# Shaping a Nanobody Interface with the ATP Synthase Epsilon Chain

The starting design was a 121-residue nanobody that lay against the ATP synthase epsilon chain using its three CDR loops and part of its framework. All structures and binding outcomes described here were computed by a predictive model, not measured.

Target sequence: MAATSALTVSVVAADKEVWSGQASIVIAKTTEGEIGILPGHEPMLALLAQGEIEVRITPLDGPKVSVSADNGFLSVENNNVAIVAALAELVS

Starting nanobody: EVQLLESGGGEVQPGGSLRLSCAASGFTVSTTDMHWYRQAPGKQREWVSTIDDDGDTYYASSVKGRFTISRDNAKNTLYLQMSSLRAEDTAVYYCAKVSSDPDTGEVETYWGQGTLVTVKP

Here is the predicted structure of the unmutated complex.
Amino acid sequence: MAATSALTVSVVAADKEVWSGQASIVIAKTTEGEIGILPGHEPMLALLAQGEIEVRITPLDGPKVSVSADNGFLSVENNNVAIVAALAELVS
Amino acid sequence: EVQLLESGGGEVQPGGSLRLSCAASGFTVSTTDMHWYRQAPGKQREWVSTIDDDGDTYYASSVKGRFTISRDNAKNTLYLQMSSLRAEDTAVYYCAKVSSDPDTGEVETYWGQGTLVTVKP
Repeated sequence: MAATSALTVSVVAADKEVWSGQASIVIAKTTEGEIGILPGHEPMLALLAQGEIEVRITPLDGPKVSVSADNGFLSVENNNVAIVAALAELVS
Repeated sequence: EVQLLESGGGEVQPGGSLRLSCAASGFTVSTTDMHWYRQAPGKQREWVSTIDDDGDTYYASSVKGRFTISRDNAKNTLYLQMSSLRAEDTAVYYCAKVSSDPDTGEVETYWGQGTLVTVKP
């Protein structure tokens, strides 16, 4: 086992940050399928699928966060996860 | 001390089934997000499935509909039921848990030693 930095997650819509925080995993529905992102994930860029909930985030502290995103993409690099969409909404 | 021990791997024919087990100690499986990963020779470790602490389940698209993650709270054990196995499912399978520290922003991923699944033509 080895300690690593958590994911740093930012959800941005219309140039406004809708949510940000640290997370242990992000599960995303992409146009190429679902993917689970843990700390240390290789760099990637993916288009989010259309649906009701495209991203599920497990914060280090607090309840799970679900994101509905319209015409969004997800990028990962150096434990930074960005979800950028024209419209994004947190879904409980 | 957190420990994870995978078992249940073996050789199967295409279309066959296996159930993998992950015996856990040092923490409670039923209140913890638990994951399965796999690593084929020469490839990067790939996420397979997650069961979160609420009991919601998630699957990589490559296994959805064929694999089922579950747990037995009395035995503190995580399972992966695999069916309709294919050659591309050949890999070492690992269970994992992630522990996090929100004060430091660090995570520690605990892995088992893995169990080999070979799907032979």

Numbering is sequential along each chain and follows no antibody scheme. Residues are the nanobody's unless assigned to the target.

In the framework, Trp47 covered target Glu34, Ile35 and Gly36, and Tyr37 met target Leu38. Thr50 and Tyr58 rested on target Ile27. Asp33 and Asp53 formed salt bridges with target Lys64, as did Asp52 with target Arg56. CDR3 stretched from the target's N-terminus to its loop at Leu60 and Asp61.

Each variant was made from the best design so far, the incumbent, and its mutations were carried forward only if predicted binding improved.

## CDR2 and the reach of CDR3

The first variant was Y58F+Y59R, in CDR2. Tyr58 lay on target Ile27, while Tyr59 only grazed target Glu34. In the computational screen, the pair was predicted to leave binding about unchanged. Phe58 kept target Ile27 and reached target Glu34, with which Arg59 formed a salt bridge and a backbone hydrogen bond. Exposed charge pairs often barely repay the cost of shedding water, which may explain the lack of gain.

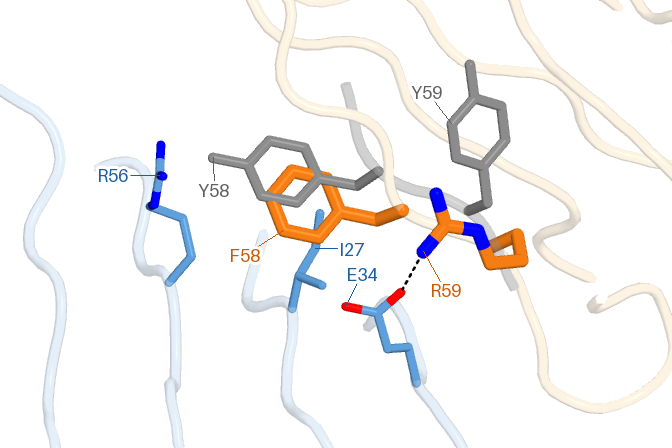
Y58F+Y59R, with old side chains in gray, new ones in orange, and target Ile27, Glu34 and Arg56 in blue. The close-ups each come from a single predicted structure, whose polar contacts are dashed; the text counts only contacts that most of the models share.

V107Y+T109L altered CDR3. Val107 shared a backbone hydrogen bond with target Thr4 and also touched target Ala6, Ser24 and Pro39; Thr109 skimmed the target's N-terminus. Introduced into this binder, the mutations were a neutral change for predicted binding. The nanobody shifted, bringing Tyr107 to target Leu60 and His35 to target Ile25 and Leu38, but breaking the Asp52 salt bridge. Gains and losses plausibly cancelled.

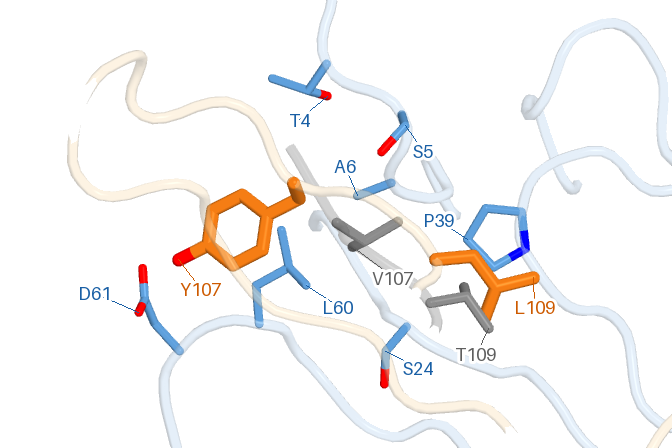
V107Y+T109L near target Thr4, Ala6, Ser24, Pro39 and Leu60.

E108T+T109V replaced Glu108, which leaned on target Met1, and the lightly engaged Thr109. The variant was modelled as about as good a binder as the incumbent. Thr108 stayed on target Met1 and Val109 reached target Pro39, but Pro102 left the target's Leu60 loop and Gly105 lost its backbone bond to target Ala6, apparently an even exchange.

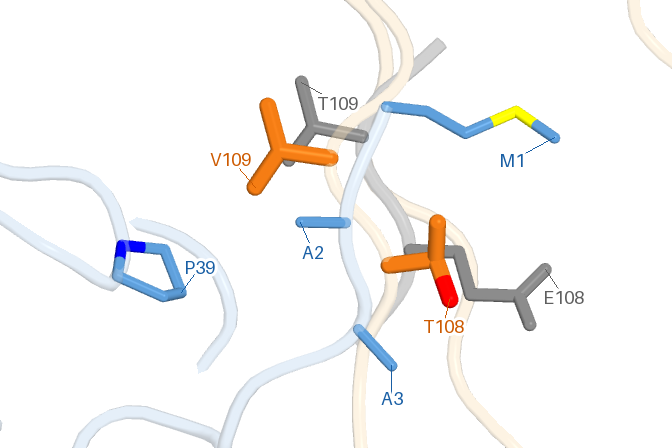
E108T+T109V beside target Met1, Ala2, Ala3 and Pro39.

S100E+P102S changed two residues facing target Leu60, with Pro102 also touching target Asp61. The resulting complex was predicted to be looser than the incumbent's. No reliable arrangement emerged, so contacts could not explain the loss. A carboxylate near target Asp61 might be repelled, and removing proline might slacken the loop.

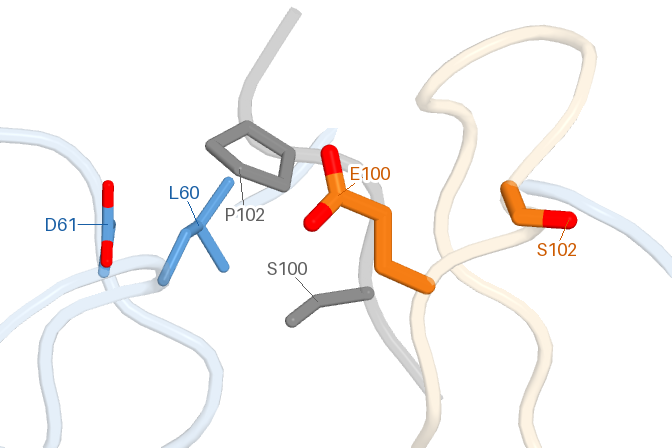
S100E+P102S laid onto the earlier design's pose, beside target Leu60 and Asp61.

P102I+E108D again replaced the proline on target Leu60 and Asp61, and shortened the glutamate on target Met1. The screen predicted essentially unchanged binding. Ile102 kept both of proline's partners and Asp108 added target Ala3, although Val107 lost its packing against target Thr4. Another nonpolar side chain could apparently stand in for the proline ring.

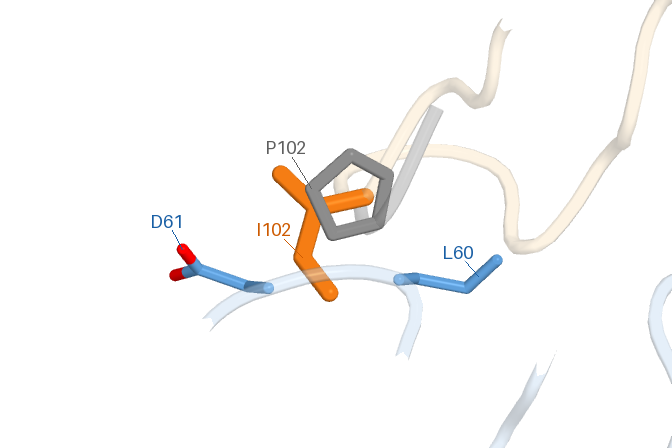
P102I against target Leu60 and Asp61.

E106H+V107W put rings in place of Glu106, which touched target Ala3, and Val107, which sat among target Thr4, Ala6, Ser24 and Pro39. In this binder, the pair was a large setback for predicted binding. The nanobody could not be placed with confidence. Tryptophan may have been too bulky even for the rearrangement seen with tyrosine, though His106 could share the blame.

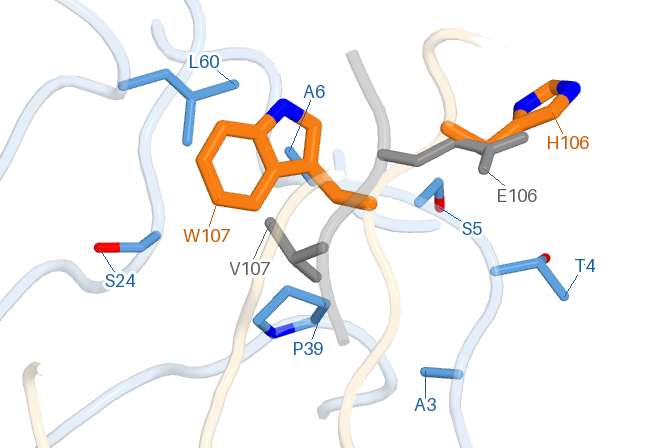
E106H+V107W with target Ala3, Thr4, Ala6, Ser24 and Pro39.

S100V+V107D exchanged the serine on target Leu60 and the same valine beside target Ala6 and Pro39. This variant was computed to be a far worse binder than the incumbent, and its position on the target was uncertain. Burying aspartate among largely nonpolar neighbors would be costly, which offers one possible explanation.

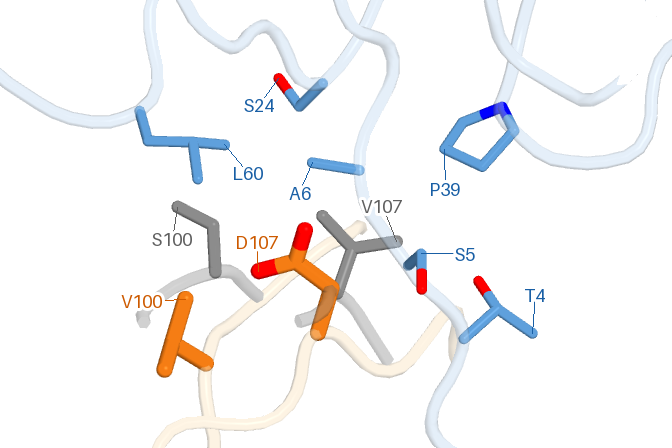
S100V+V107D laid onto the earlier design's pose, near target Thr4, Ala6, Pro39 and Leu60.

## The target's strand face and neighboring loops

D52Y+S100Y placed tyrosines at Asp52, the salt-bridge partner of target Arg56, and Ser100, which touched target Leu60. The complex was predicted to be tighter, and this variant became the incumbent. In a shifted pose, Tyr52 lay against target Lys64 and Tyr100 covered target Leu60 and Asp61, taking over from Pro102. His35 gained target Ile25 and Leu38, and Tyr37 hydrogen-bonded to the backbone of that leucine. Broad rings suit leucine and the hydrocarbon stem of lysine, and such packing may have outweighed the lost salt bridge, though neither mutation could be credited alone.

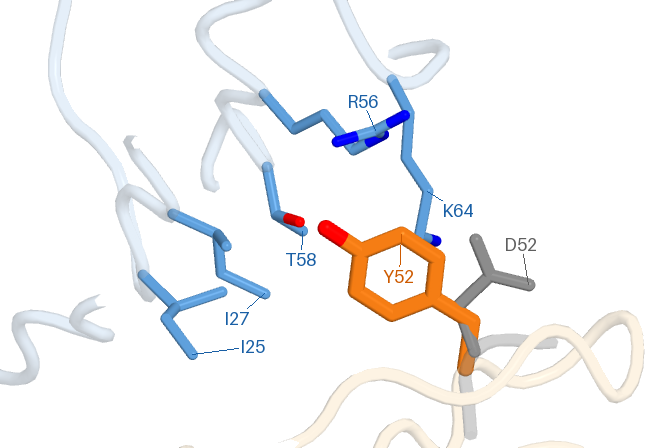
D52Y among target Ile25, Ile27, Arg56, Thr58 and Lys64.

H35K+Y110M replaced His35 of CDR1, now on target Ile25 and Leu38, and Tyr110, which brushed target Met1 and Ala2. In the screen, the pair was predicted to weaken binding greatly. No dependable pose was found, but a charged lysine would probably be a poor match for the aliphatic patch that histidine had covered.

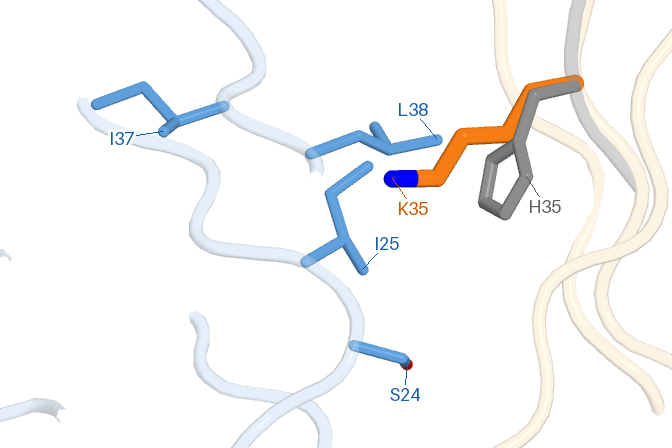
H35K laid onto the earlier design's pose, with target Ser24, Ile25, Ile37 and Leu38.

T32N+T109M changed Thr32, which had no consistent partner, and Thr109, whose backbone bonded to that of target Ala3. Introduced together, they improved predicted binding and were carried forward. Met109 settled against target Leu38, Asn32 still made no steady contact, and Tyr37 lost its hydrogen bond. Flexible, nonpolar methionine reaching a leucine is a plausible cause, although an indirect effect of Asn32 was not excluded.

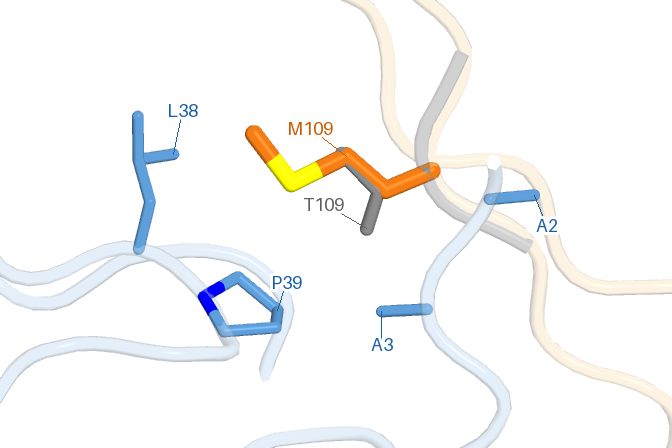
T109M near target Ala2, Ala3, Leu38 and Pro39.

D33E+V107H lengthened the aspartate paired with target Lys64 and replaced the valine now lying on target Ser5, Ala6 and Leu60. The variant was modelled as a far worse binder than the incumbent. Glu33 kept the salt bridge, His107 met target Pro59 and Leu60, and the shifted nanobody gained bridges from Asp54 and Asp56 to target Arg56. However, His35 left target Leu38, Gln44 left target Glu42, and Thr50 left target Ile25. The new polar contacts seemingly could not replace that packing.

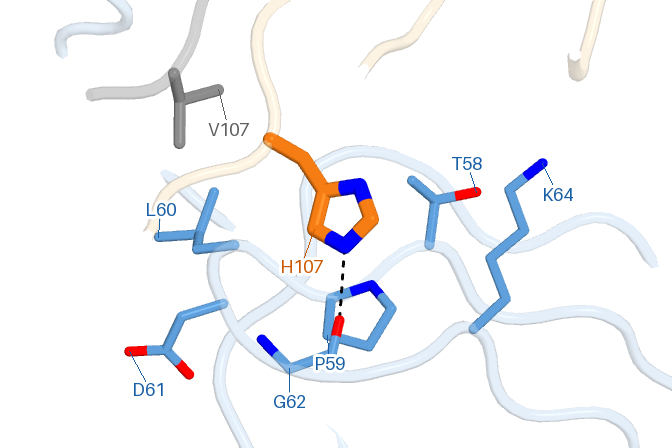
V107H with the old binder laid onto the new pose, near target Pro59, Leu60 and Gly62.

Y58F+V98N altered Tyr58, which lay on target Ile27 and Arg56 and hydrogen-bonded to the latter, and Val98, which touched target Ser24 and Pro39. The complex was expected to be much looser than the incumbent's. Phe58 kept its packing without the bond. Asn98 hydrogen-bonded to target Ser24 but lost target Pro39, and His35 left target Ile25. Since Y58F had been tolerated earlier, the polar residue at position 98 was the likelier cause.

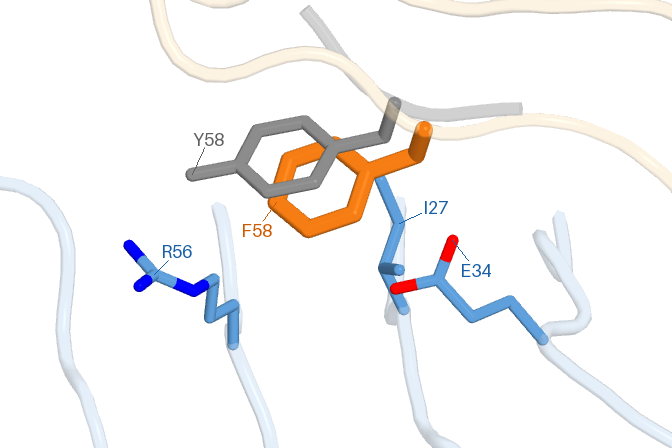
Y58F beside target Ile27, Glu34 and Arg56.

## CDR3 at the target's Leu60 loop

Y100A+E108I removed the ring over target Leu60 and Asp61 and replaced a glutamate that scarcely reached target Ala2 and Ala3. The screen predicted weaker binding. Ala100 retained only target Leu60, Ile108 found target Met1, and Thr50 lost target Ile25. Pro102 regained target Asp61, but probably could not make up for the missing aromatic surface.

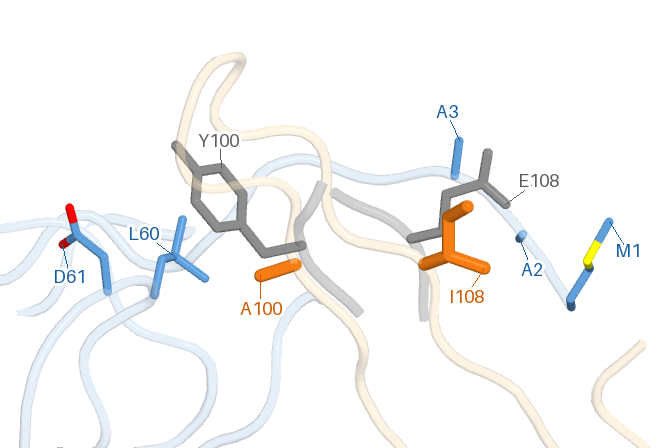
Y100A+E108I with target Met1, Ala2, Ala3, Leu60 and Asp61.

Y52D+V107A restored aspartate where Tyr52 touched target Ile27 and Lys64, and trimmed the valine on target Ser5, Ala6 and Leu60. In this binder, the pair was a setback for predicted binding. Asp52 touched target Lys64 but lost target Ile27 without recovering its original salt bridge, while Ala107 kept target Ala6 and Leu60. Thr50 left target Ile25, so thinner coverage of the strand face may have been responsible.

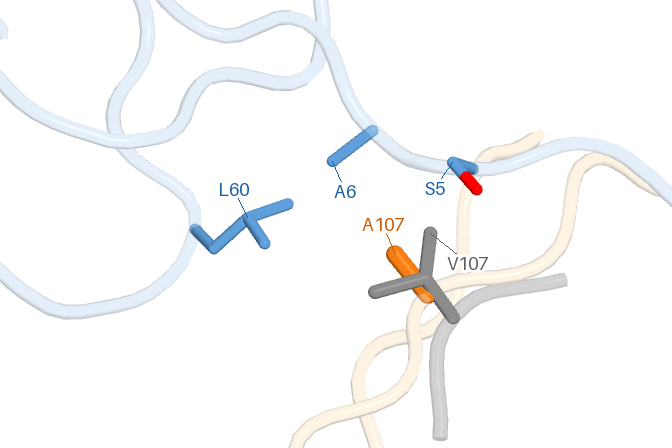
V107A near target Ser5, Ala6 and Leu60.

Y100L+E108D exchanged the tyrosine on target Leu60 and Asp61 and shortened the glutamate at the fringe of target Ala2 and Ala3. The variant was computed to bind far worse than the incumbent. Leu100 hardly reached target Leu60, and Asp108 remained peripheral. Val98 also lost target Pro39 and Met109 lost target Leu38, suggesting a disturbance that spread along CDR3.

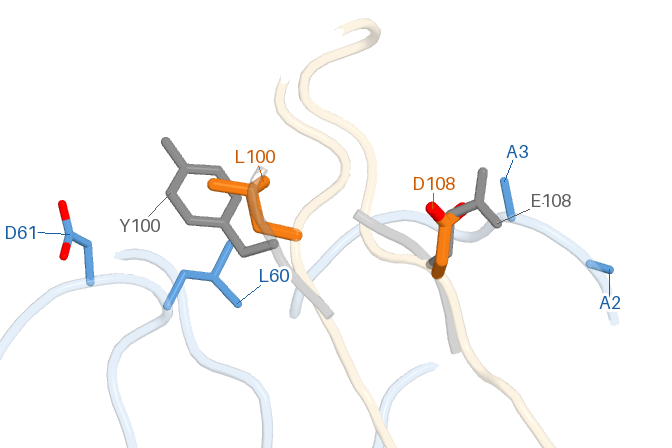
Y100L+E108D with target Ala2, Ala3, Leu60 and Asp61.

Y58F+V107A removed the hydroxyl from the tyrosine on target Ile27 and Arg56 and shrank the valine on target Ser5, Ala6 and Leu60. The complex was predicted to be tighter, making this variant the incumbent. Phe58 kept both packing partners, and Ala107 touched only target Leu60; these contacts did not explain the gain. Each mutation had appeared in a losing variant of the same parent, which pointed to their former companions, V98N and Y52D, as the liabilities.

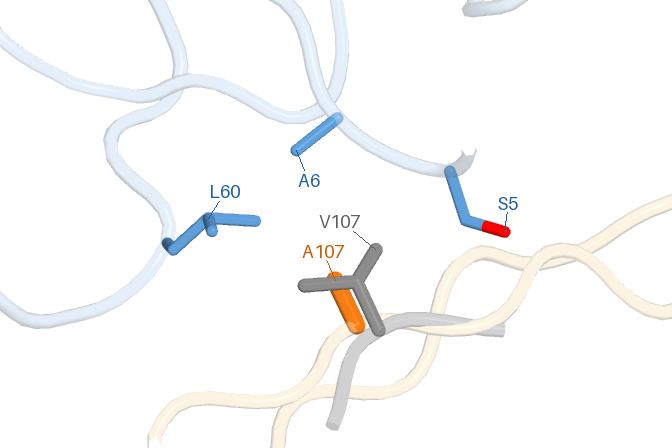
V107A beside target Ser5, Ala6 and Leu60.

D53E+A107Y lengthened Asp53, which bridged to target Lys64, and enlarged the alanine on target Leu60. In the screen, the pair was predicted to weaken binding. Glu53 lost the salt bridge. Tyr107 lay on target Leu60 while Tyr100 lost both that residue and target Asp61, as though the two rings competed for one surface.

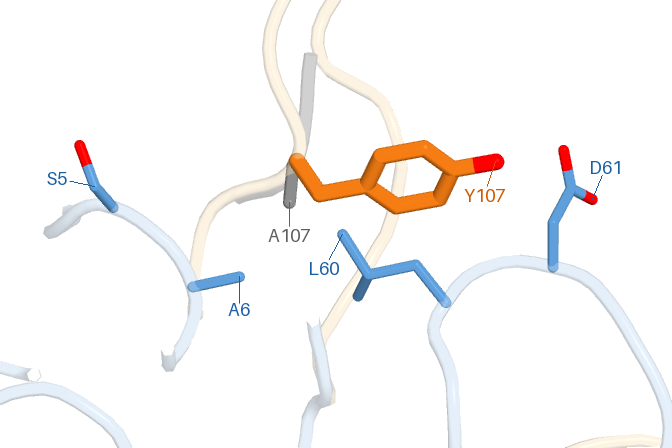
A107Y with target Ser5, Ala6, Leu60 and Asp61.

D53E+Y100L changed the same partner of target Lys64 along with the tyrosine over target Leu60 and Asp61. Introduced together, they set back predicted binding. Glu53 again only grazed target Lys64, and Leu100 touched target Ala23, Ser24 and Leu60 but missed target Asp61. Glutamate conserves charge, yet its extra methylene may have misplaced the carboxylate.

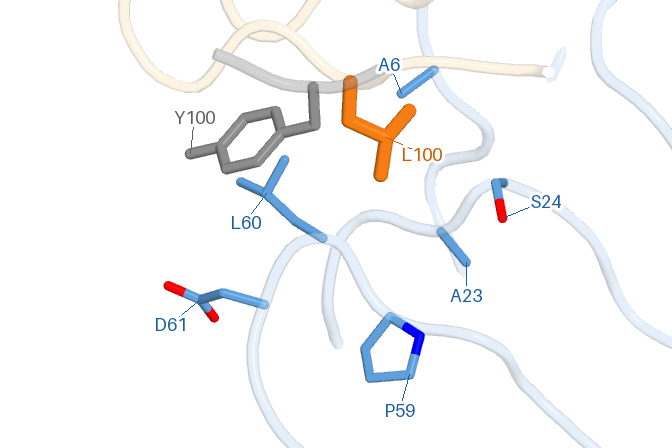
Y100L among target Ala23, Ser24, Leu60 and Asp61.

Y100S+A107V replaced the tyrosine on target Leu60 and Asp61 and the alanine on target Leu60 with their starting residues. The variant was modelled as a far worse binder than the incumbent. Val107 recovered its backbone bond to target Thr4, but Ser100 reached only target Leu60, Val98 lost target Pro39, and Ser61 lost target Gly33. Renewed contact with the target's N-terminus apparently did not offset those losses.

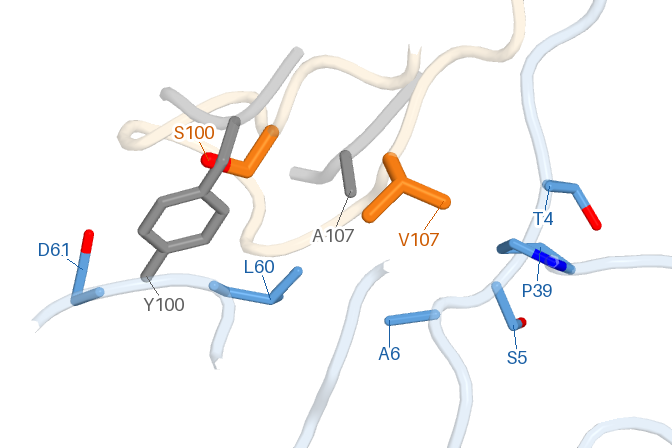
Y100S+A107V near target Thr4, Ala6, Pro39, Leu60 and Asp61.

## The whole interface

The best design carried T32N+D52Y+Y58F+S100Y+V107A+T109M. It was predicted to bind far better than the starting nanobody, with a confidently modelled interface.

Final nanobody: EVQLLESGGGEVQPGGSLRLSCAASGFTVSTNDMHWYRQAPGKQREWVSTIYDDGDTFYASSVKGRFTISRDNAKNTLYLQMSSLRAEDTAVYYCAKVSYDPDTGEAEMYWGQGTLVTVKP

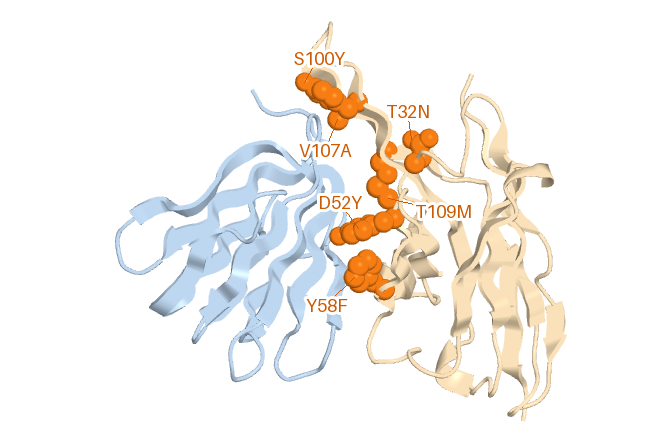
The final complex, with the target pale blue, the nanobody pale orange, and side chains that differ from the start as orange spheres.

Because mutations came in pairs, preferences at single positions remain inferences. The predictions favored broad coverage of the target's exposed nonpolar residues. On the strand face, this meant aromatic Tyr52 and Phe58 at target Ile27, supported by Thr50, with His35 across target Ile25 and Leu38 and Trp47 over target Ile35 and Gly36. In CDR3, it meant tyrosine at 100 over target Leu60 and Asp61, a small residue at 107, and nonpolar Val98 and Met109 around target Pro39. The short acids Asp33 and Asp53 supplied charge pairing with target Lys64.

The predictions disfavored variants with lysine at 35, asparagine at 98, glutamate at 53, or smaller replacements for the tyrosines at 52 and 100. Variants with a bulky or charged residue at 107 were at best neutral. Added hydrogen bonds and salt bridges were generally a poor trade when they came at the expense of packing on target Ile25, Leu38 or Pro39.